The target is a MerR family transcriptional regulator from Frankiaceae, possibly a single domain of it.

Target sequence: MSTIRRDESHPGLIRRNALQIGEVAERVGLSLRTVRYYEEAGLLVPTGRTPGGFRLYDDDAVDRLLLIKKMKPLGFTLEEMRSLLTVRDELADPGLTAQRRVELRERLRTWAVLAEQKLAALREQAGVAEDFVVGLHGDVERSRAGSDDPHGQPGQSAQQGRPSQVDDQQAQ

Starting nanobody, numbered sequentially along the chain: EVQLVESGGGLVQAGESLRLSCAASGSIPNIVIMGWYRQPPGKQREGVAAILSDGSRIYAESVKGRFAISKANAKNTVYLQMNSLRPEDTAVYYCKVLNVFKSYWGQGTQVTVSS

Folding the sequences together gives this model.
């Protein structure tokens, strides 16, 4: 290597290899306390230090935190998040054997199955909440109709639909 | 050091049935997939059936309609009902259980189907 070459192939792709924890937190939209929590848990590892001793992080740290941000609404635990991050790190190892790659792919499949189930549960909860909000808007409209009407009310001839009767399921 | 223990294997004639069971020696948290694999003589291990935590079931094409997988949640036990057995079903059958942390394998049980 007789000369230092200037690489202009990535003039717009500057890797941020010198982010302090506050800059990381701002980039991902998390509180500083939350980022420190993940660092203390070993999910985020500094890449270096300033001469003054402050920890430095790179864009890979930002990417990991963005992934963690996606997992939290689904209700994954710290240990589950660590397991997924470990699988992804190991799959990136160029020394990975074919047998180990198969094993890790299977574990990613369990992650996909579990994540889809948690997403389905969230969608069900959102539907229940939506029904409540719709009902609340209906209550508001009925309160307007009765607030200062001095004349008689219409008869209530419509019957509320009978709730479905559900017997207990016997464990047999 | 949780272990999976298979049972119910044996020697049967073609057309007969066997029921395999697999029980864990201890607690396995947050099981996502429970299933059965088999290794026929001189061949690679292959998937047979699986049951997912949402209750859905997956079968190899060669066993659809003949085999049925089920589980007993209270005991962390998985079963494989094998009906209309054929000589080509002869294999060592292995139980496998997965969560997001690791996979667990049983030691296998021999199923031999004579013509």
């Amino acid at each position: 290597m007789s000369t230092i070459r200037r690489d202009e192939s990535h003039p717009g792709l500057i890797r941020r290899n010198a982010l302090q924890i506050g800059e990381v937190a701002e980039r991902v939209g998390l509180s500083l306390r939350t980022v420190r929590y993940y660092e203390e848990a070993g999910l985020l590892v500094p890449t270096g230090r300033t001469p003054g001793g402050f920890r430095l992080y790179d864009d890979d740290a930002v990417d990991r935190l963005l992934l963690i941000k996606k997992m939290k609404p689904l209700g994954f635990t710290l240990e589950e998040m660590r397991s997924l991050l470990t699988v992804r790190d190991e799959l990136a190892d160029p020394g990975l054997t074919a047998q180990r790659r198969v094993e890790l792919r299977e574990r990613l499949r369990t992650w996909a199955v579990l994540a889809e189930q948690k997403l389905a549960a969230l969608r069900e909860q959102a539907g229940v909440a939506e029904d409540f909000v719709v009902g609340l808007h209906g209550d508001v409209e009925r309160s307007r109709a009765g607030s200062d009407d001095p004349h008689g009310q219409p008869g209530q001839s419509a019957q509320q639909g009978r709730p479905s009767q559900v017997d207990d399921q016997q464990a047999q | 050091e949780v272990q999976l223990v298979e049972s119910g294997g044996g020697l049967v004639q073609a057309g007969e049935s066997l029921r395999l069971s697999c029980a864990a020696s201890g607690s396995i948290p947050n099981i996502v997939i429970m299933g059965w694999y088999r290794q026929p003589p001189g061949k690679q291990r292959e998937g047979v059936a699986a049951i997912l935590s949402d209750g859905s079931r997956i079968y190899a094409e060669s066993v659809k309609g003949r085999f049925a997988i089920s589980k007993a949640n209270a005991k962390n036990t998985v079963y494989l009902q094998m009906n209309s057995l054929r000589p080509e079903d002869t294999a060592v059958y292995y139980c496998k259980v997965l969560n997001v942390f690791k996979s667990y394998w049983g030691q296998g049980t021999q199923v031999t189907v004579s013509s």

All structures and outcomes below are computed predictions, with no laboratory measurement behind them.

The first mutant is I33N, in the binder's CDR1, where isoleucine rests against target T110. The binder is now predicted to bind much less readily than the reference, meaning the best design so far, here the starting one. The mutant cannot be placed on the target with confidence. A polar amide is probably a poor substitute for a hydrocarbon side chain against the threonine. The reference stays.

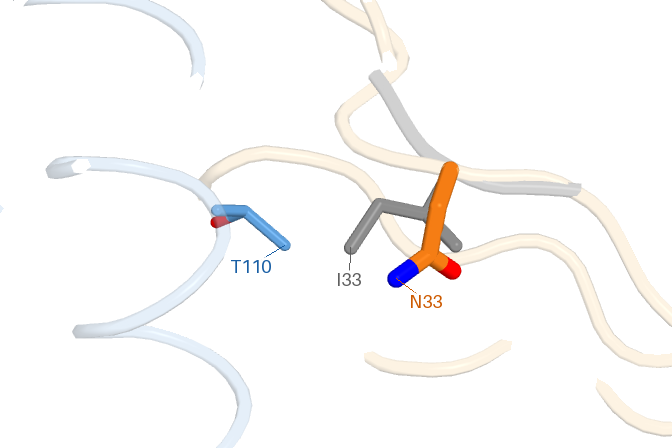
I33N beside target T110, with the mutant laid onto the earlier design's pose, the old side chain in gray, the new one in orange and the target in blue. In every panel, a dashed line is a polar contact in that particular model; a bond that most other predictions lack is treated as absent in the text.

K102R changes a CDR3 lysine that only grazes target R107. Predicted affinity is about that of the reference. Arginine makes the same faint contact, and swapping one long, positive side chain for another likely matters little at the rim of the site. The lysine is kept.

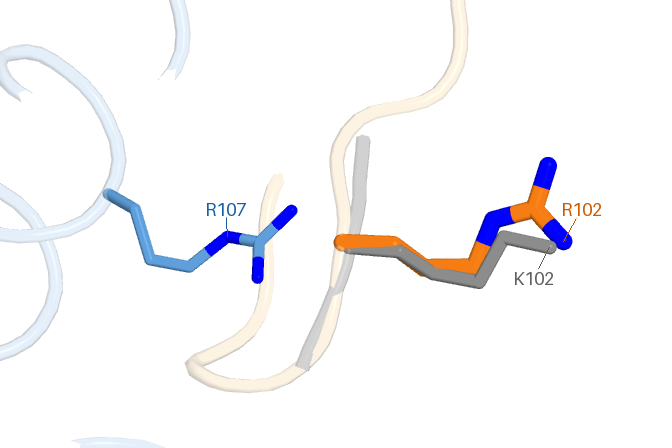
K102R with target R107.

L52M alters a CDR2 leucine in slight contact with target V113. The result is predicted to be about as tight a binder as the reference. Methionine finds no lasting contact with the target, but there is little to lose here in this design, and the side chain remains hydrophobic. Leucine stays.

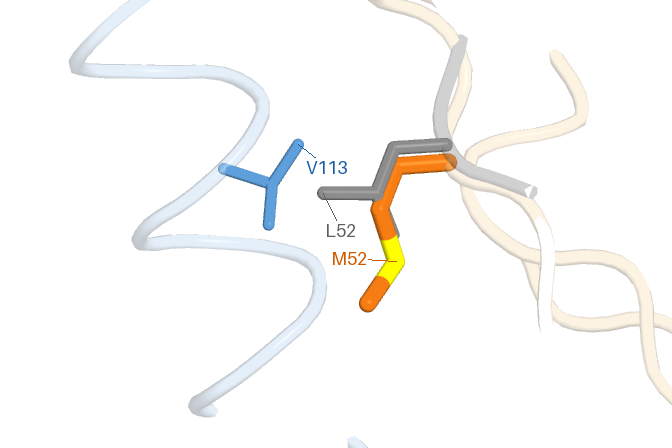
L52M with target V113.

With I33T, which replaces the CDR1 isoleucine lying against target T110, the binder is expected to bind far less readily. No reliable pose emerges. Threonine keeps the branching of isoleucine but is shorter and carries a hydroxyl, so together with the asparagine result this suggests a need for hydrophobic bulk. I33 is retained.

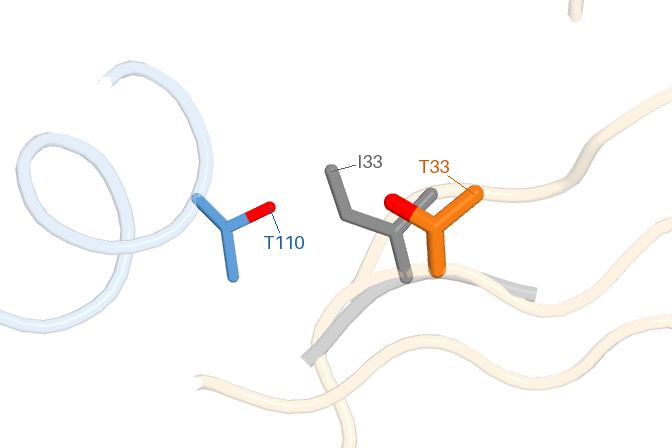
I33T with target T110.

N30S shortens a CDR1 asparagine that brushes target E80. Computed affinity is essentially unchanged. Serine has no consistent target contact, and the hydrogen bond from binder framework residue Y37 to target E106 also disappears. Neither interaction seems decisive in this design, and the mutation is not carried forward.

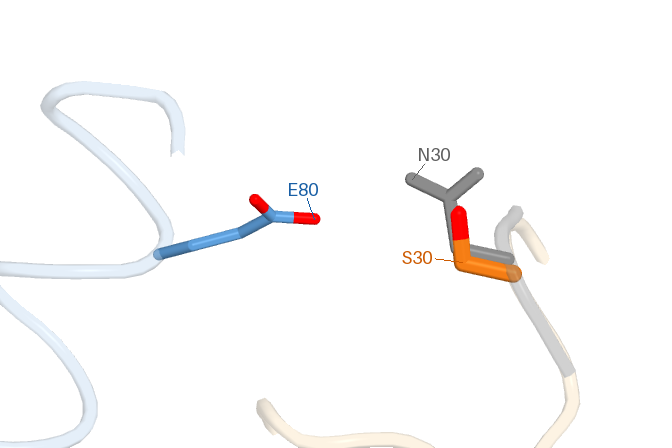
N30S with target E80.

I58E puts an acid in place of a CDR2 isoleucine that has no regular contact with the target. This mutant is predicted to be a tighter binder than the reference. The glutamate forms a salt bridge with target R109. Reaching an opposite charge from a previously idle position plausibly explains the gain in this background, and the mutant becomes the reference.

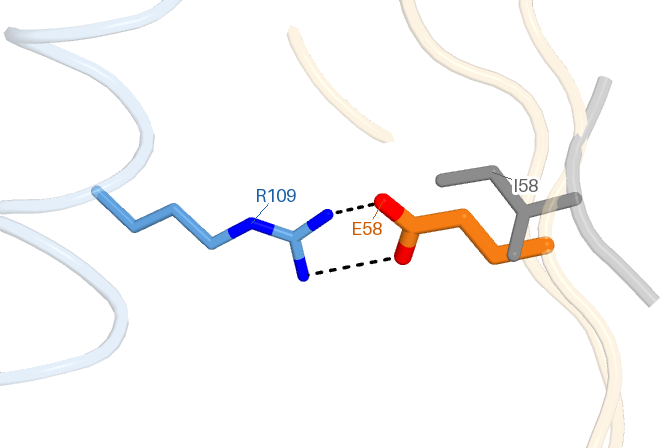
I58E with target R109.

L52D and F101R come together. In the current reference, binder L52 sits against target V113, while F101 in CDR3 lies across target E79, E80 and S83. The binder is now predicted to bind much less readily, and its position on the target is uncertain. Aspartate would bring a charge next to a valine, and arginine, although it might seem suited to the glutamates, gives up the aromatic ring. Either could be responsible, and both are dropped.

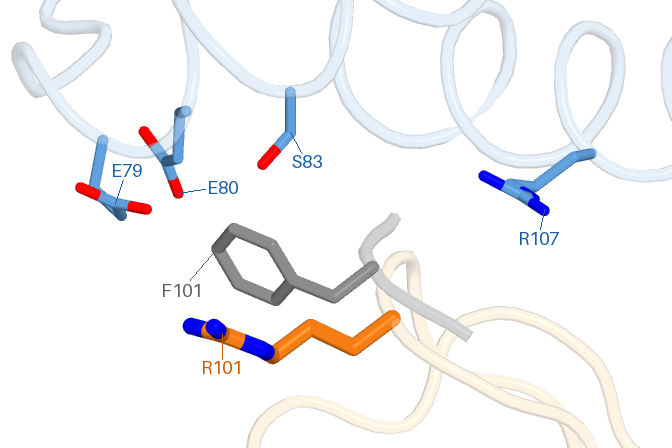
F101R with target E79, E80, S83 and R107.

K102Q neutralizes the CDR3 lysine at the edge of target R107. Modelled affinity stays close to that of the reference. Glutamine touches the arginine just as lightly. With lysine, arginine and glutamine behaving alike, charge at this position appears unimportant, and the reference is unchanged.

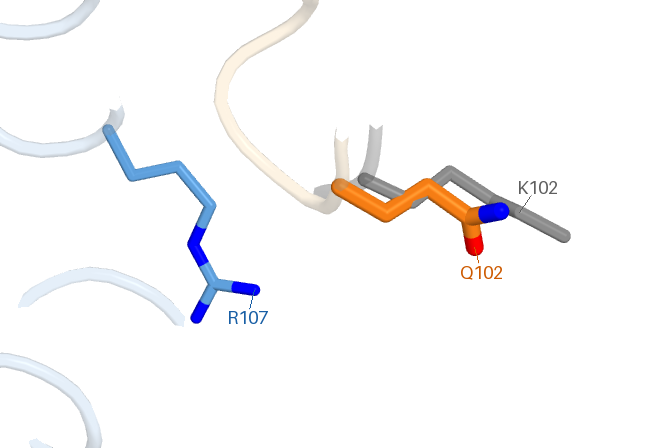
K102Q with target R107.

F101A removes the CDR3 ring that covers target E79, E80 and S83, leaving a methyl group. The mutant is predicted to be a far looser binder than the reference, with no dependable pose. This time the change at position 101 stands alone, which points to the phenylalanine as an anchor. Its broad face probably provides packing that alanine cannot, even though the target residues are polar. F101 stays.

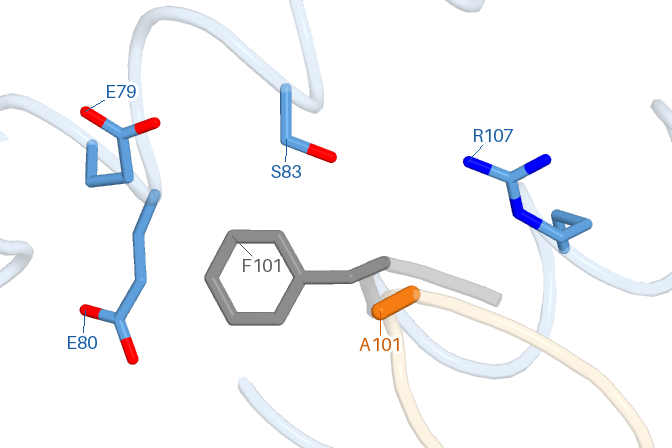
F101A with target E79, E80, S83 and R107.

With S53I, at a CDR2 serine that hydrogen bonds to target Q117, the binder is expected to bind more readily. Isoleucine packs against Q117 instead. Binder V32 and V100 both gain contact with target L114, while binder D54 eases away from Q117 and binder L98 from target T110. The likely reason is a better nonpolar fit along this stretch of helix, worth more than the lost hydrogen bond. This mutant is the new reference.

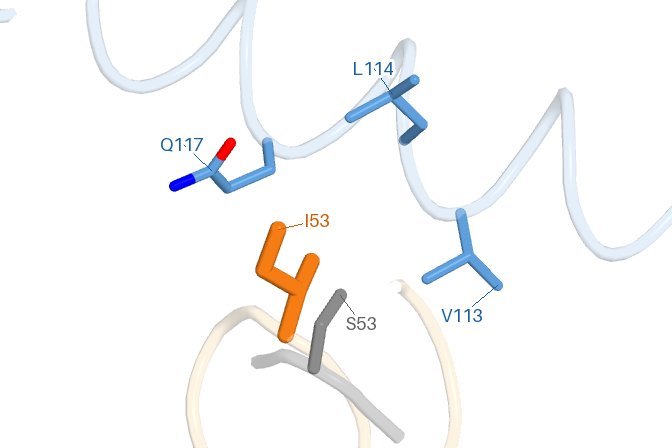
S53I with target V113, L114 and Q117.

F101S and S103N both fall in CDR3, where the phenylalanine lies on target E79, E80 and S83 and the serine just reaches target E106. Predicted affinity is lower than that of the reference. Binder S101 only skims target S83 and R107, while binder N103 makes a hydrogen bond to E106. Given the alanine result, loss of the ring is the likelier cause, though the pair does not separate the effects. Neither mutation is kept.

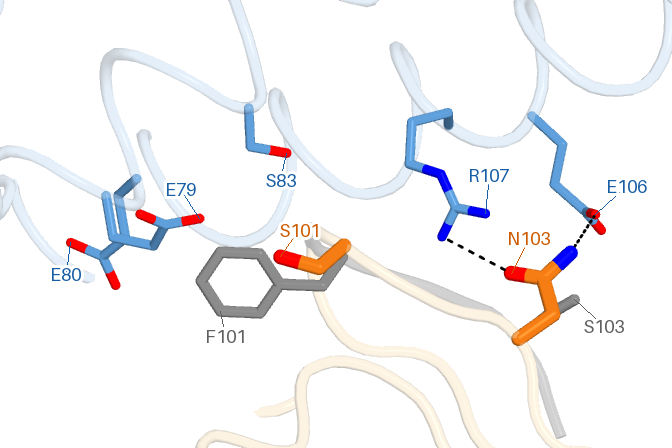
F101S and S103N with target E79, E80, S83, E106 and R107.

D54N and N99T change two lightly engaged binder residues, the CDR2 aspartate near target Q117 and the CDR3 asparagine near target T110. The double mutant is predicted to be a tighter binder than the reference. N54 still only grazes Q117, and T99 makes faint contact with target R107 as well as T110. These contacts do not explain the gain, and neither mutation can be credited alone. Both enter the reference.

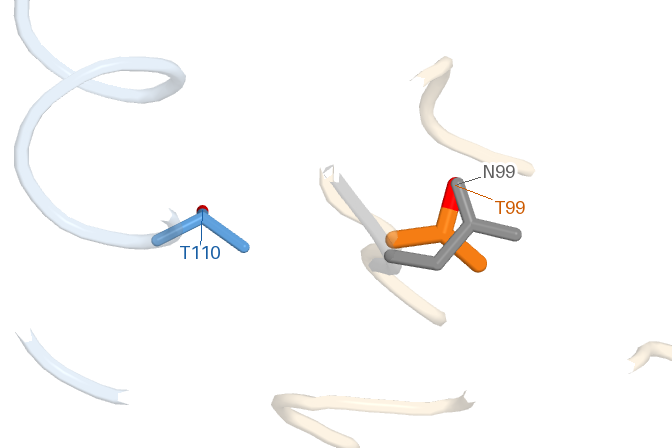
N99T with target T110.

I33N returns, paired with I53H. In this reference, binder I33 leans on target V113 and binder I53 on target Q117. The binder is now predicted to bind far less readily, and no trustworthy pose is found. Both mutations make a packing side chain more polar. Since I33N alone was very damaging in the starting design, it may account for the whole loss, leaving the effect of histidine unknown. Both isoleucines remain.

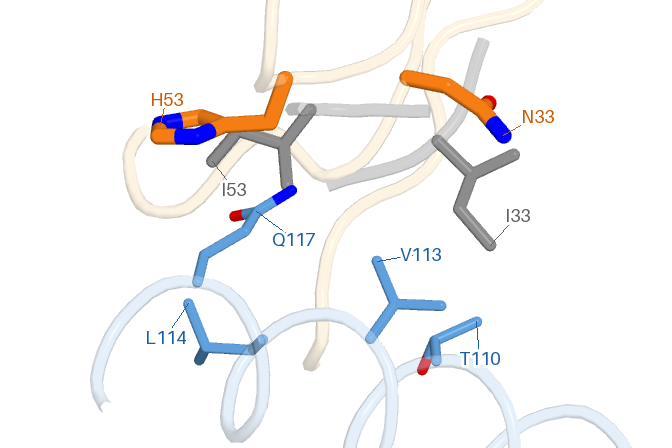
I53H and I33N with target T110, V113, L114 and Q117.

V100I enlarges a CDR3 valine that nestles against target T110, W111 and L114 and hydrogen bonds through its backbone to target S83. Computed affinity holds at about the reference level. Isoleucine preserves all of this and also reaches target E80. The site seems to have room for the extra carbon without rewarding it, so valine is kept.

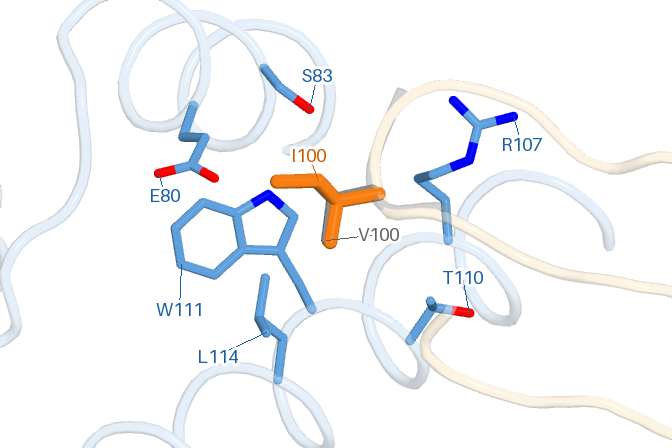
V100I with target E80, S83, R107, T110, W111 and L114.

V32P replaces a CDR1 valine in contact with target T110, V113 and L114. The mutant is predicted to be roughly as tight a binder as the reference. Proline covers the same residues, presumably because it too is compact and nonpolar. Hydrogen bonding to target R107 shifts from the backbone of binder F101 to the backbone of binder T99 and to binder S103, with no apparent net benefit. V32 stays.

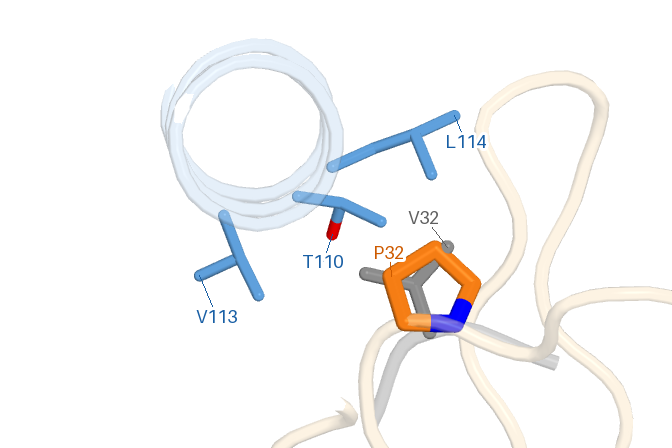
V32P with target T110, V113 and L114.

With N54G, which strips the side chain from a CDR2 residue hardly touching target Q117, the binder is expected to bind much as before. Glycine keeps a similarly marginal contact. The asparagine side chain therefore seems to add little of its own, although this does not settle which half of the D54N and N99T pair helped. The reference keeps N54.

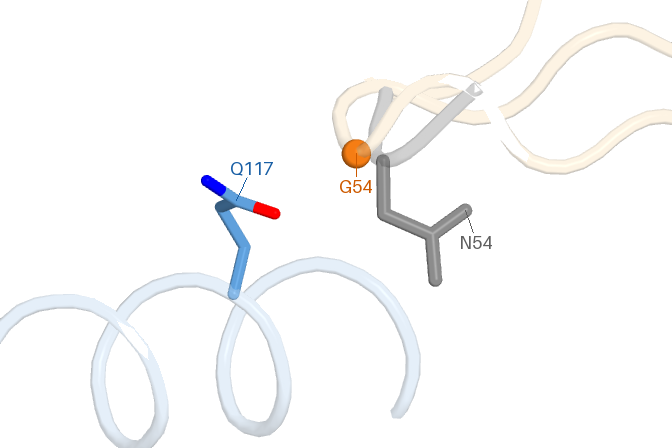
N54G with target Q117.

E58I restores the original CDR2 isoleucine in place of the glutamate that pairs with target R109. Predicted affinity is about level with the reference. The salt bridge is gone, and isoleucine again makes no persistent contact. The earlier benefit of glutamate may depend on the background, perhaps mattering less once positions 53, 54 and 99 have changed. E58 remains in the reference.

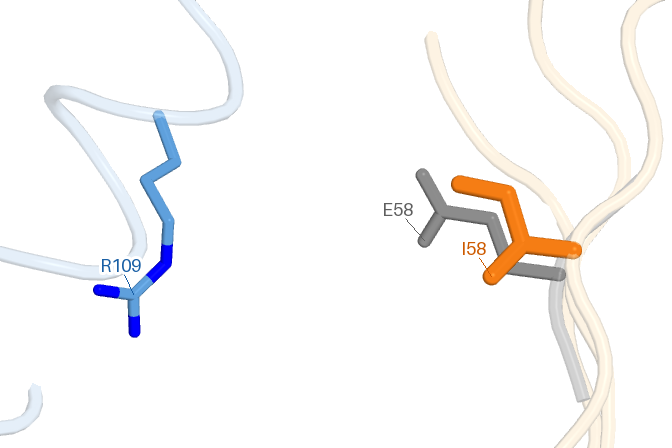
E58I with target R109.

L52I exchanges the CDR2 leucine resting on target V113 for its isomer. The mutant is predicted to be a much looser binder than the reference. Isoleucine still contacts V113, but binder I33 loses that residue and binder V32 loses target L114, while binder L98 regains target T110. Branching next to the backbone may disturb the neighboring CDR1 packing in a way that leucine and the flexible methionine do not. Leucine is kept.

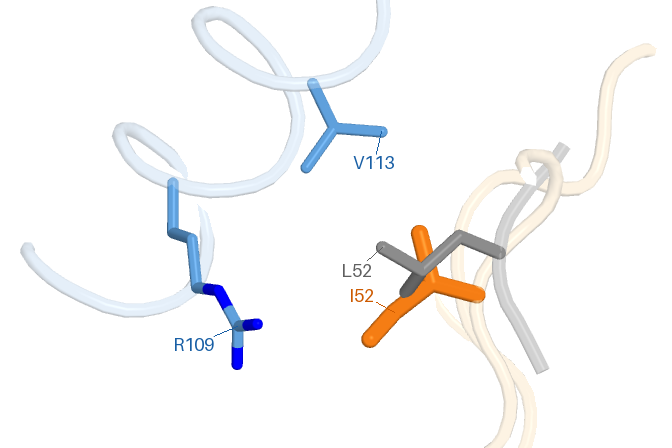
L52I with target R109 and V113.

The best design overall carries S53I, D54N, I58E and N99T. It is predicted to bind far better than the starting nanobody, with moderate confidence in the modelled interface.

Final sequence: EVQLVESGGGLVQAGESLRLSCAASGSIPNIVIMGWYRQPPGKQREGVAAILINGSREYAESVKGRFAISKANAKNTVYLQMNSLRPEDTAVYYCKVLTVFKSYWGQGTQVTVSS

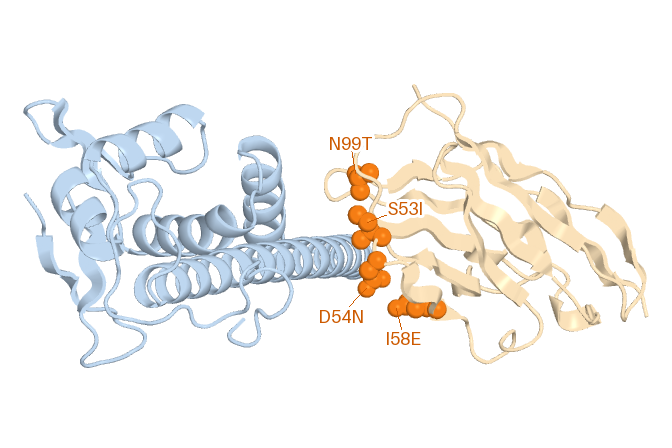
The whole final complex, with the target in pale blue, the binder in pale orange and the side chains that differ from the start as orange spheres.

The predictions favor a binder that lays nonpolar side chains along the target's helical surface at T110, W111, V113, L114 and Q117. On the binder, that means isoleucine at 33, leucine at 52 and isoleucine rather than serine at 53, with a compact hydrophobe at 32 (valine or proline) and at 100 (valine or isoleucine). They also favor phenylalanine at 101, spread over target E79, E80 and S83, with the backbone of binder V100 and F101 hydrogen bonding to target S83 and R107, respectively.

Polar contacts flank this core. Target E106 takes a salt bridge from binder K96, a hydrogen bond from Y37 and packing from L98, though none of these positions is mutated here. Binder E58 pairs with target R109, a contact that appears helpful early but dispensable later. Binder N54 and T99 are favored as a pair for reasons the contacts leave unclear, and positions 30, 54 and 102 tolerate the substitutions tried.

The changes the predictions argue against are polar residues at binder position 33, loss of the ring at 101 and isoleucine at 52. Aspartate at 52 and histidine at 53 appear only alongside other suspect mutations, so they remain unresolved.